The target, Topoisomerase I damage affected protein 2 from Triparma: MPPSSSAPDNSSCYNFPALIDFAESVIQDSIVNTLEGKEYDDKRVSTQTNSINSDISKQLSASCPNFKYLVSTLIVKTSEDKPANIVQSVGGTWTEGCDGVVDLTWESESMSCVVTVIGVLQ

The starting nanobody: QVQLVESGGGLVQAGGSLRLSCAASGRTSVIYLEGWFRQAPGKEREFVAAIQKRGDPTYYADSVKGRFTISRDNAKNTVYLQMNSLKPEDTAVYYCAAANIAVTSVSRERFYRYWGQGTQVTVSS

This is the structural model for those sequences.
């Protein structure tokens, strides 16, 4: 069975901007596997964010071990009357063309999940 | 839940124009990305155009650039696909799709969660 997304080629593993399509697939799969079909629950979110962070970092490291990955997961409770209105930015000094960042925002009826992955070539 | 309903399909002569509409209902606040895909008989479904919710940036497949325009009317929760200079190769079932995620890989079907039933567009030579 082929993977749901193509594994990155060797050049992508030295150029984080070229890895973004793959990273978005990994992030979406992790969020869906952890959160899909579930209601927001104060008692679960700490474990859920930790699981998402661990799953993403493990999958990315296995496919492209030349980067250090920093993964941040934010889950916010939402409802129809109180939709998420989140503005997030990530800044820093890094090497253009090598290092990079990807954000993915996922929505459900009860929560918004924002995942940020920073890749720094090591 | 989000429901999508397409309209505006039909038969048109080559060189002609059609405008497709996609009306969204339900919990539309979860939608971040809306797009159009099409499937010709015996072929895989392919990306046509997309528009993102914030800032309304638009994206097009190379085969339709310059001929098709995607736009959105937020008051009506409706996305339009204006198709000009139609060719027989544009003959397909056109599907409206929407995603509850914000991604840059807008042409990838896997990111679209909600789908309409499709509307037939037939371009006669």
């Amino acid at each position: 069975m082929p993977p749901s997304s193509s594994a990155p080629d060797n050049s992508s593993c030295y150029n984080f901007p070229a890895l973004i399509d793959f990273a978005e697939s990994v992030i979406q799969d992790s969020i869906v596997n952890t959160l899909e079909g579930k209601e927001y629950d104060d008692k679960r979110v700490s474990t859920q964010t930790n699981s998402i962070n661990s799953d993403i970092s493990k999958q990315l490291s296995a496919s492209c071990p030349n980067f250090k990955y920093l993964v941040s997961t934010l889950i916010v409770k939402t409802s129809e009357d109180k939709p998420a209105n989140i503005v997030q930015s990530v800044g820093g000094t890094w090497t253009e063309g090598c290092d990079g960042v990807v954000d993915l925002t996922w929505e459900s009826e009860s929560m918004s999940c924002v995942v940020t992955v920073i890749g720094v070539l090591q | 839940q989000v429901q999508l309903v397409e309209s505006g399909g039909g038969l048109v002569q080559a060189g002609g124009s059609l405008r497709l509409s996609c009306a969204a209902s339900g919990r539309t606040s979860v939608i971040y990305l809306e797009g159009w895909f099409r499937q010709a008989p015996g072929k895989e479904r392919e990306f046509v155009a997309a528009i993102q919710k914030r800032g309304d940036p638009t994206y097009y497949a190379d085969s339709v650039k310059g001929r098709f325009t995607i736009s959105r009317d937020n008051a009506k929760n409706t996305v339009y696909l204006q198709m000009n200079s139609l060719k027989p190769e544009d003959t397909a079932v056109y599907y409206c799709a929407a995603a509850n995620i914000a991604v840059t890989s807008v042409s990838r079907e896997r990111f679209y969660r909600y789908w309409g039933q499709g509307t037939q567009v037939t371009v006669s030579s």

The site on the target was largely acidic. It spanned a helix carrying Asp21, Glu24, Ser25, Gln28 and Asp29, a strand from Asp103 to Glu107, and loops bearing Glu36, Glu80 and Glu109. The nanobody met it mainly through its CDR3 and CDR1 loops. Residues are numbered sequentially along each chain, not by an antibody scheme.

All structures and effects on binding here were computed, not measured in a laboratory. Each candidate was built on the reference, the best design up to that point, and compared with it.

The first candidate put tyrosine in place of Arg27 in CDR1, which formed a salt bridge with target Glu109, and tryptophan in place of Arg108 in CDR3, which grazed target Asp21 and Ser25. Predicted binding was weaker. The model could not place this nanobody reliably, so no contacts could explain the result.

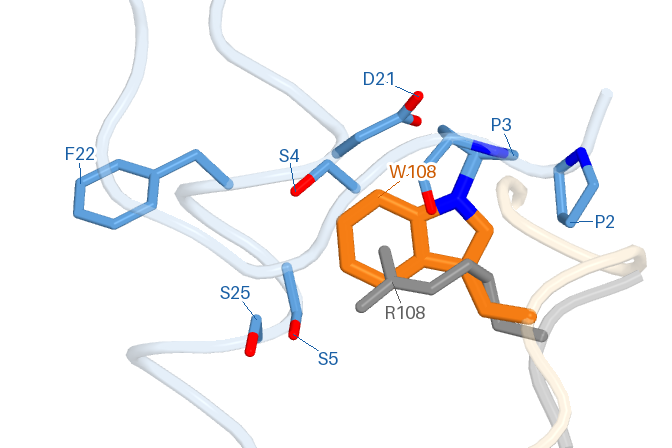
Tryptophan in place of Arg108 near target Asp21 and Ser25, with the old side chain gray, the new one orange and the target's residues blue. Throughout, dashed lines are the polar contacts of just the one model drawn; some don't hold up in repeat predictions, and the text doesn't count them.

Next came isoleucine in place of Val30, which lay against target Ser108, and leucine in place of CDR3's Leu-sized Ile101, which packed against target Gln28, Leu104, Thr105 and Trp106. This scored above the starting design and became the reference. The longer Ile30 also reached target Glu107, while Leu101 rested on Gln28 and Trp106. Either may have improved the fit.

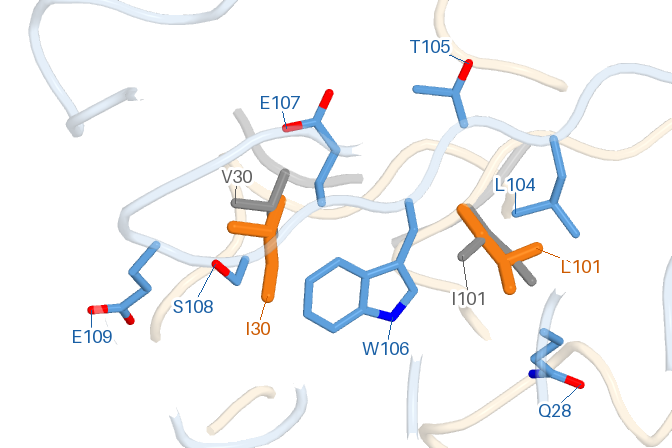
Isoleucine in place of Val30 and leucine in place of Ile101, with target Gln28 and Leu104 through Glu109.

In CDR3, glycine in place of the nanobody's Glu109, which had no lasting contact, was paired with glutamine in place of Arg110, which hydrogen-bonded to target Ser25 and Gln28 and formed a salt bridge with Asp29. The candidate was a poorer predicted binder. Gln110 only brushed the helix, and new hydrogen bonds from the nanobody's Arg108 apparently could not make up the loss.

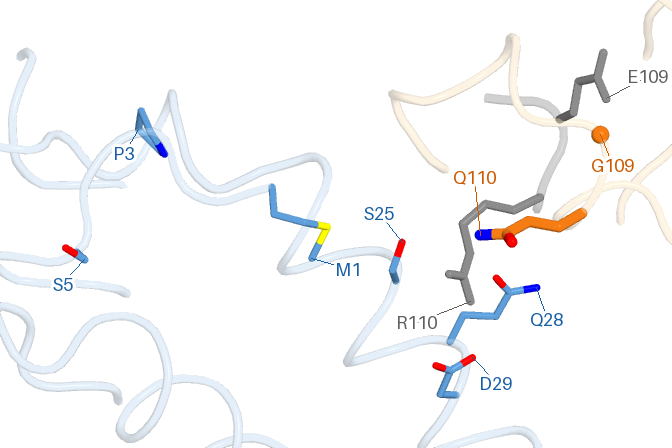
Glycine in place of Glu109 and glutamine in place of Arg110, near target Ser25, Gln28 and Asp29.

Glycine in place of that same Arg110 came with phenylalanine in place of CDR1's Tyr32, a hydrogen-bond partner of target Glu107. The pair was predicted to destabilize the complex. Phe32 still packed against the strand but had no hydroxyl to bond with, Gly110 all but left the helix, and the nanobody's Arg108 lost a salt bridge to target Asp21. Any of these losses could have mattered.

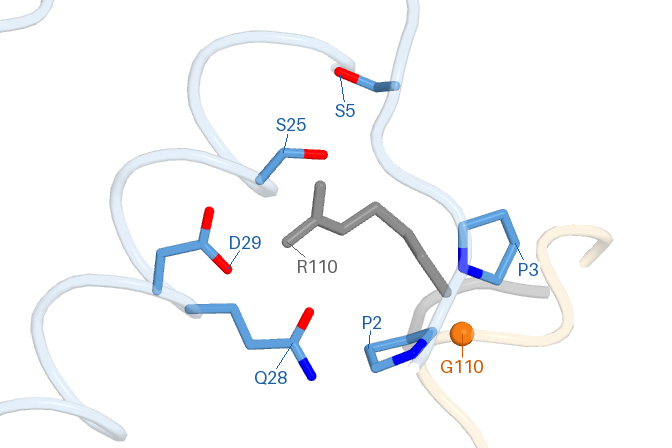
Glycine in place of Arg110, near target Ser25, Gln28 and Asp29.

Another CDR3 candidate had serine in place of Asn100, which hydrogen-bonded to the backbone of target Glu107, and isoleucine in place of Val103, which sat against target Glu24 and Leu104. It scored far below the reference. No dependable pose emerged, leaving it unclear why such modest mutations cost so much.

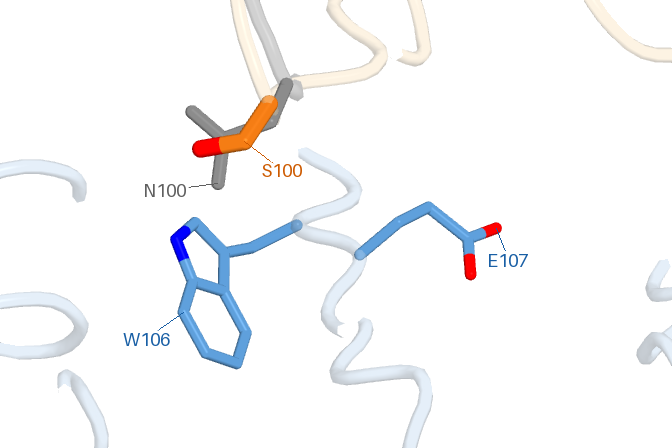
Serine in place of Asn100, beside target Trp106 and Glu107.

CDR1 then received threonine in place of Arg27, the salt-bridge partner of target Glu109, and tyrosine in place of Ser29, which skimmed target Glu80. Predicted binding was stronger, and both were kept. Thr27 held Glu109 by a hydrogen bond, while Tyr29 lay across target Ser79 and Glu80 and bonded to the backbone of Glu109. The ring probably covered surface that serine could not reach.

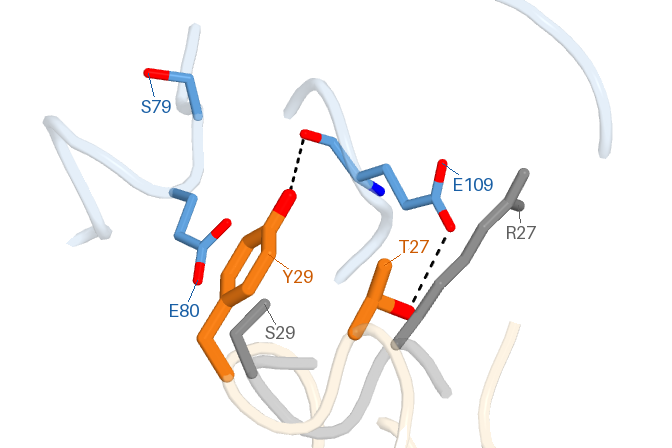
Threonine in place of Arg27 and tyrosine in place of Ser29, with target Ser79, Glu80 and Glu109.

Histidine in place of Tyr32, which bonded to target Glu107, was tried with lysine in place of CDR3's Arg113, which paired with target Glu36. Superior by the score, this became the reference. Both new residues preserved those interactions, and the nanobody's Arg110 picked up a hydrogen bond to target Ser25. Such similar contacts offered little explanation for the gain.

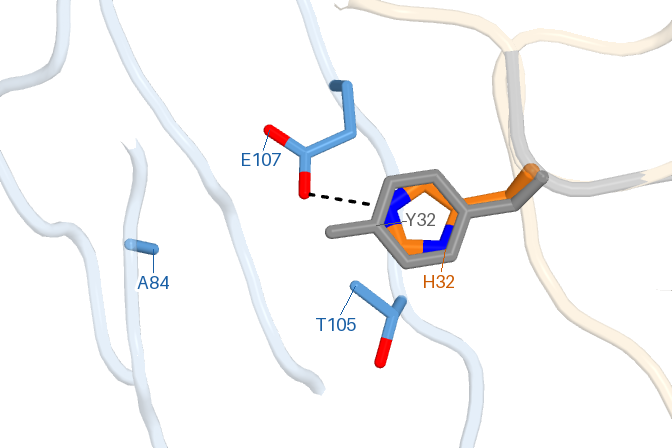
Histidine in place of Tyr32, near target Thr105 and Glu107.

The next mutations were glycine in place of Val103, which packed against target Glu24 and Leu104, and serine in place of Thr104, which hydrogen-bonded to Glu24. Predicted binding was much weaker. Ser104 kept its bonds, but Gly103 hardly met the target, and the nanobody's Phe111 slipped off target Ser25. Removing valine likely left a gap between helix and strand and loosened CDR3.

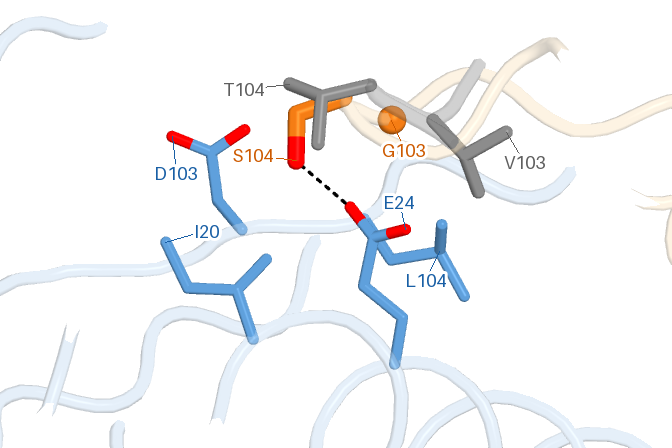
Glycine in place of Val103 and serine in place of Thr104, near target Glu24 and Leu104.

Threonine in place of Glu34, a CDR1 residue with no regular target contact, accompanied lysine in place of Arg110, which gripped target Ser25, Gln28 and Asp29. The result was inferior by the score. Lys110 retained Ser25 and the salt bridge but lost Gln28. Charge alone may not be enough here, since arginine's forked tip can serve more partners at once.

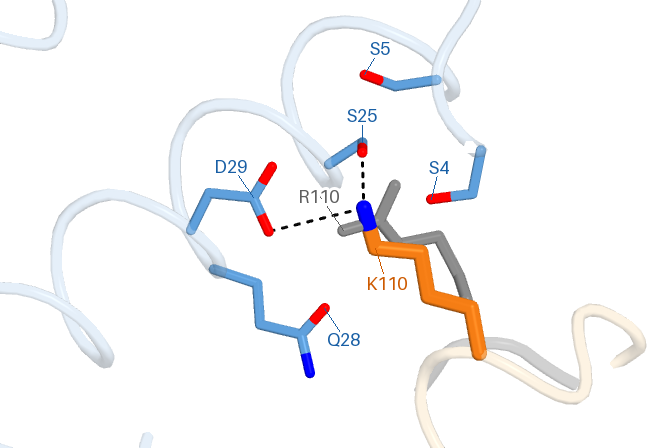
Lysine in place of Arg110, with target Ser25, Gln28 and Asp29.

Then came tryptophan in place of Tyr29, which covered target Ser79, Glu80 and Glu109, and asparagine in place of Thr104, bonded to target Glu24. The candidate scored about level with the reference, which stayed. Trp29 still packed against both glutamates, though neither it nor Thr27 bonded to Glu109, and Asn104 kept hold of Glu24. Both positions seemed to allow some latitude.

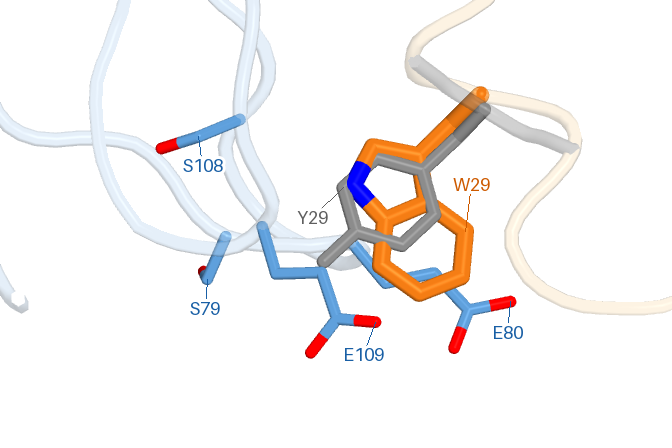
Tryptophan in place of Tyr29, near target Ser79, Glu80 and Glu109.

One candidate combined serine in place of Thr27, which bonded to target Glu109, with serine in place of both Pro57 in CDR2 and Ala99 in CDR3, neither in steady contact. The trio was predicted to stabilize the complex and was carried forward. Ser27 kept the bond, and the other two stayed clear of the target. The nanobody's Ile30 and Asn100 added packing against target Glu109 and Glu107 respectively, while Leu101 lost touch with target Leu104. The loops may have settled differently.

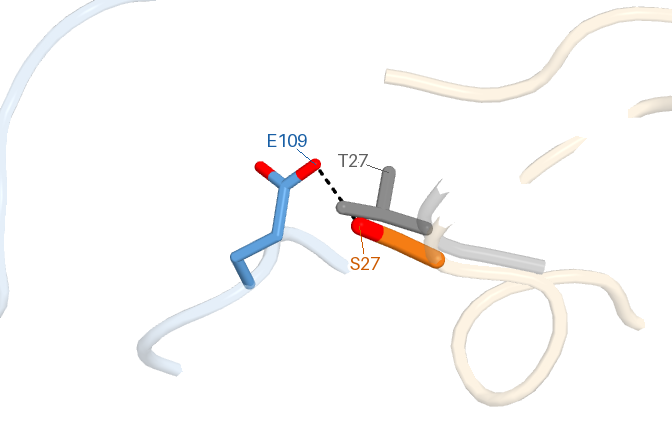
Serine in place of Thr27, beside target Glu109.

Two original residues were then restored: arginine in place of Ser27, bonded to target Glu109, and serine in place of Tyr29, spread over the neighboring target loops. This was a poorer predicted binder. Arg27 formed salt bridges with target Glu80 and Glu109, but Ser29 lost contact and Ile30 came away from target Ser108 and Glu109. Added charge pairing apparently could not replace the lost packing.

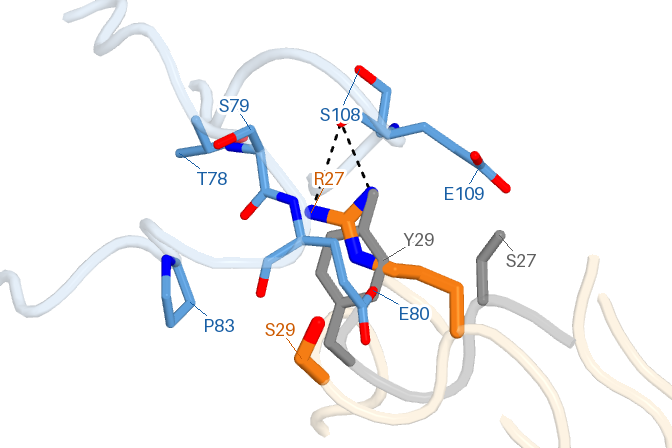
Arginine in place of Ser27 and serine in place of Tyr29, near target Ser79, Glu80 and Glu109.

Valine in place of that same Tyr29 was joined by leucine in place of Ala102, whose backbone paired with target Thr105, and tyrosine in place of Arg108, which formed a salt bridge with target Asp21. The candidate fell far below the reference by the score. Val29 made no lasting contact, Leu102 kept the backbone pairing, and Tyr108 hydrogen-bonded to Asp21. The whole nanobody also shifted, making the cause hard to assign.

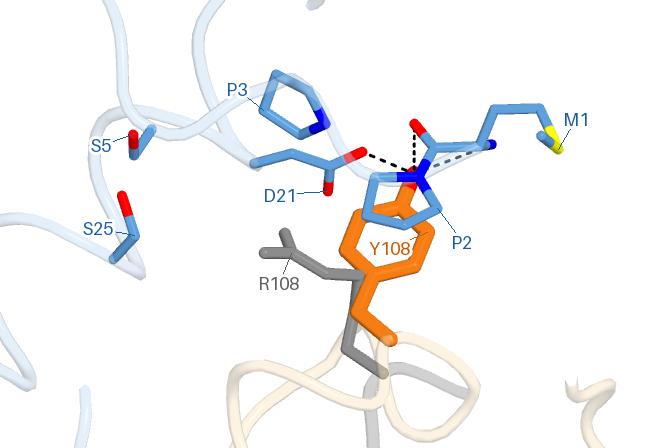
Tyrosine in place of Arg108, near target Asp21 and Ser25.

Asparagine in place of Ser27, bonded to target Glu109, was tested with alanine in place of CDR3's Ser105, bonded to target Glu24. Predicted binding was weaker. Asn27 preserved its contacts, whereas Ala105 held Glu24 only through its backbone. The missing hydroxyl was the likelier cause.

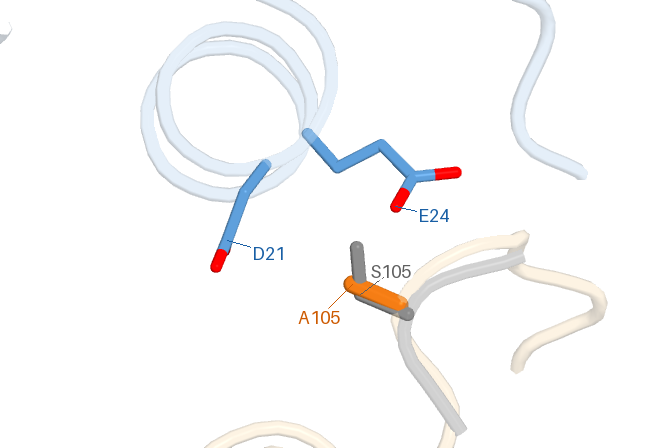
Alanine in place of Ser105, near target Asp21 and Glu24.

Aspartate in place of Thr104 and proline in place of Ser105 changed two residues that each held target Glu24 by both backbone and side chain. This scored below the reference. Neither newcomer did more than graze Glu24, plausibly because aspartate repels glutamate and proline has no backbone NH to donate.

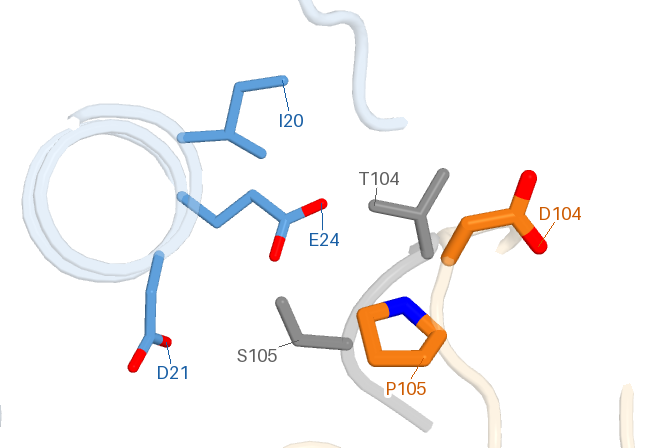
Aspartate in place of Thr104 and proline in place of Ser105, near target Asp21 and Glu24.

Phenylalanine in place of Tyr29, which packed against the target's loops and bonded to the Glu109 backbone, came with alanine in place of Ser107, a CDR3 residue without steady contact. Predicted binding was essentially unchanged, and the reference stood. Phe29 kept the packing without the bond, suggesting that the ring mattered more than its hydroxyl.

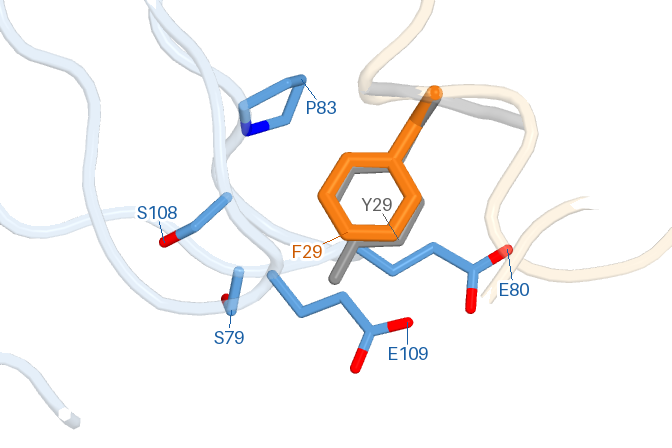
Phenylalanine in place of Tyr29, with target Ser79, Glu80 and Glu109.

Arginine went in place of both Val103, nestled against target Glu24 and Leu104, and Thr104, bonded to Glu24. The pair was predicted to destabilize the complex. Arg103 gained a salt bridge to Glu24 and a hydrogen bond to target Gln28, and Arg104 reached target Ile20. However, the side-chain bonds from nanobody positions 104 and 105 to Glu24 vanished, as did Arg108's hold on target Asp21. The long side chains may have crowded an established network.

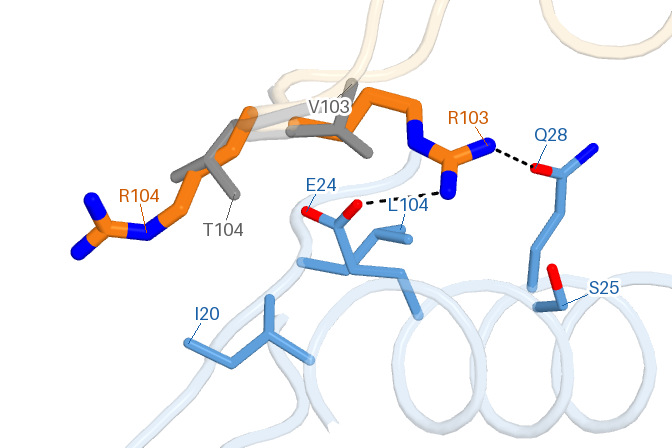
Arginine in place of Val103 and Thr104, near target Ile20, Glu24, Gln28 and Leu104.

The best design overall was the candidate that introduced three serines. It scored far above the start, with a confidently modelled interface, and carried the mutations to Ser27, Tyr29, Ile30, His32, Ser57, Ser99, Leu101 and Lys113.

Its sequence: QVQLVESGGGLVQAGGSLRLSCAASGSTYIIHLEGWFRQAPGKEREFVAAIQKRGDSTYYADSVKGRFTISRDNAKNTVYLQMNSLKPEDTAVYYCAASNLAVTSVSRERFYKYWGQGTQVTVSS

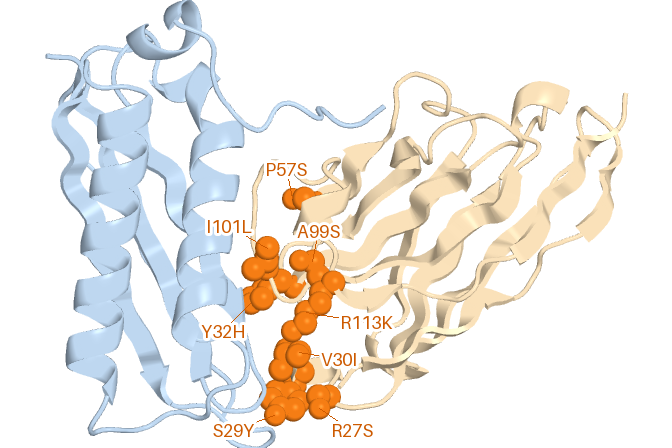
The final complex, with the target pale blue, the nanobody pale orange and side chains that differ from the start as orange spheres.

Since mutations always came in groups, lessons about single positions remain inferences. Along the target's helix, the predictions favor arginine at nanobody position 110 for Ser25, Gln28 and Asp29, Phe111 packed alongside, and small, neutral hydrogen-bond donors at 104 and 105 for Glu24. They also favor positive side chains at 108 and 113, facing target Asp21 and Glu36.

Along the target's strand, the favored designs paired the backbones of Asn100 and Ala102 with target Glu107 and Thr105, and used Leu101 and Val103 to pack between strand and helix. In CDR1, the predictions favor a small hydroxyl-bearing residue at 27, an aromatic ring at 29, isoleucine at 30 and a ring able to bond to target Glu107 at 32. They argue against replacing Arg110 or Val103, dropping the ring at 29, removing the donors around target Glu24, or adding arginines at the expense of existing contacts simply because the site is acidic.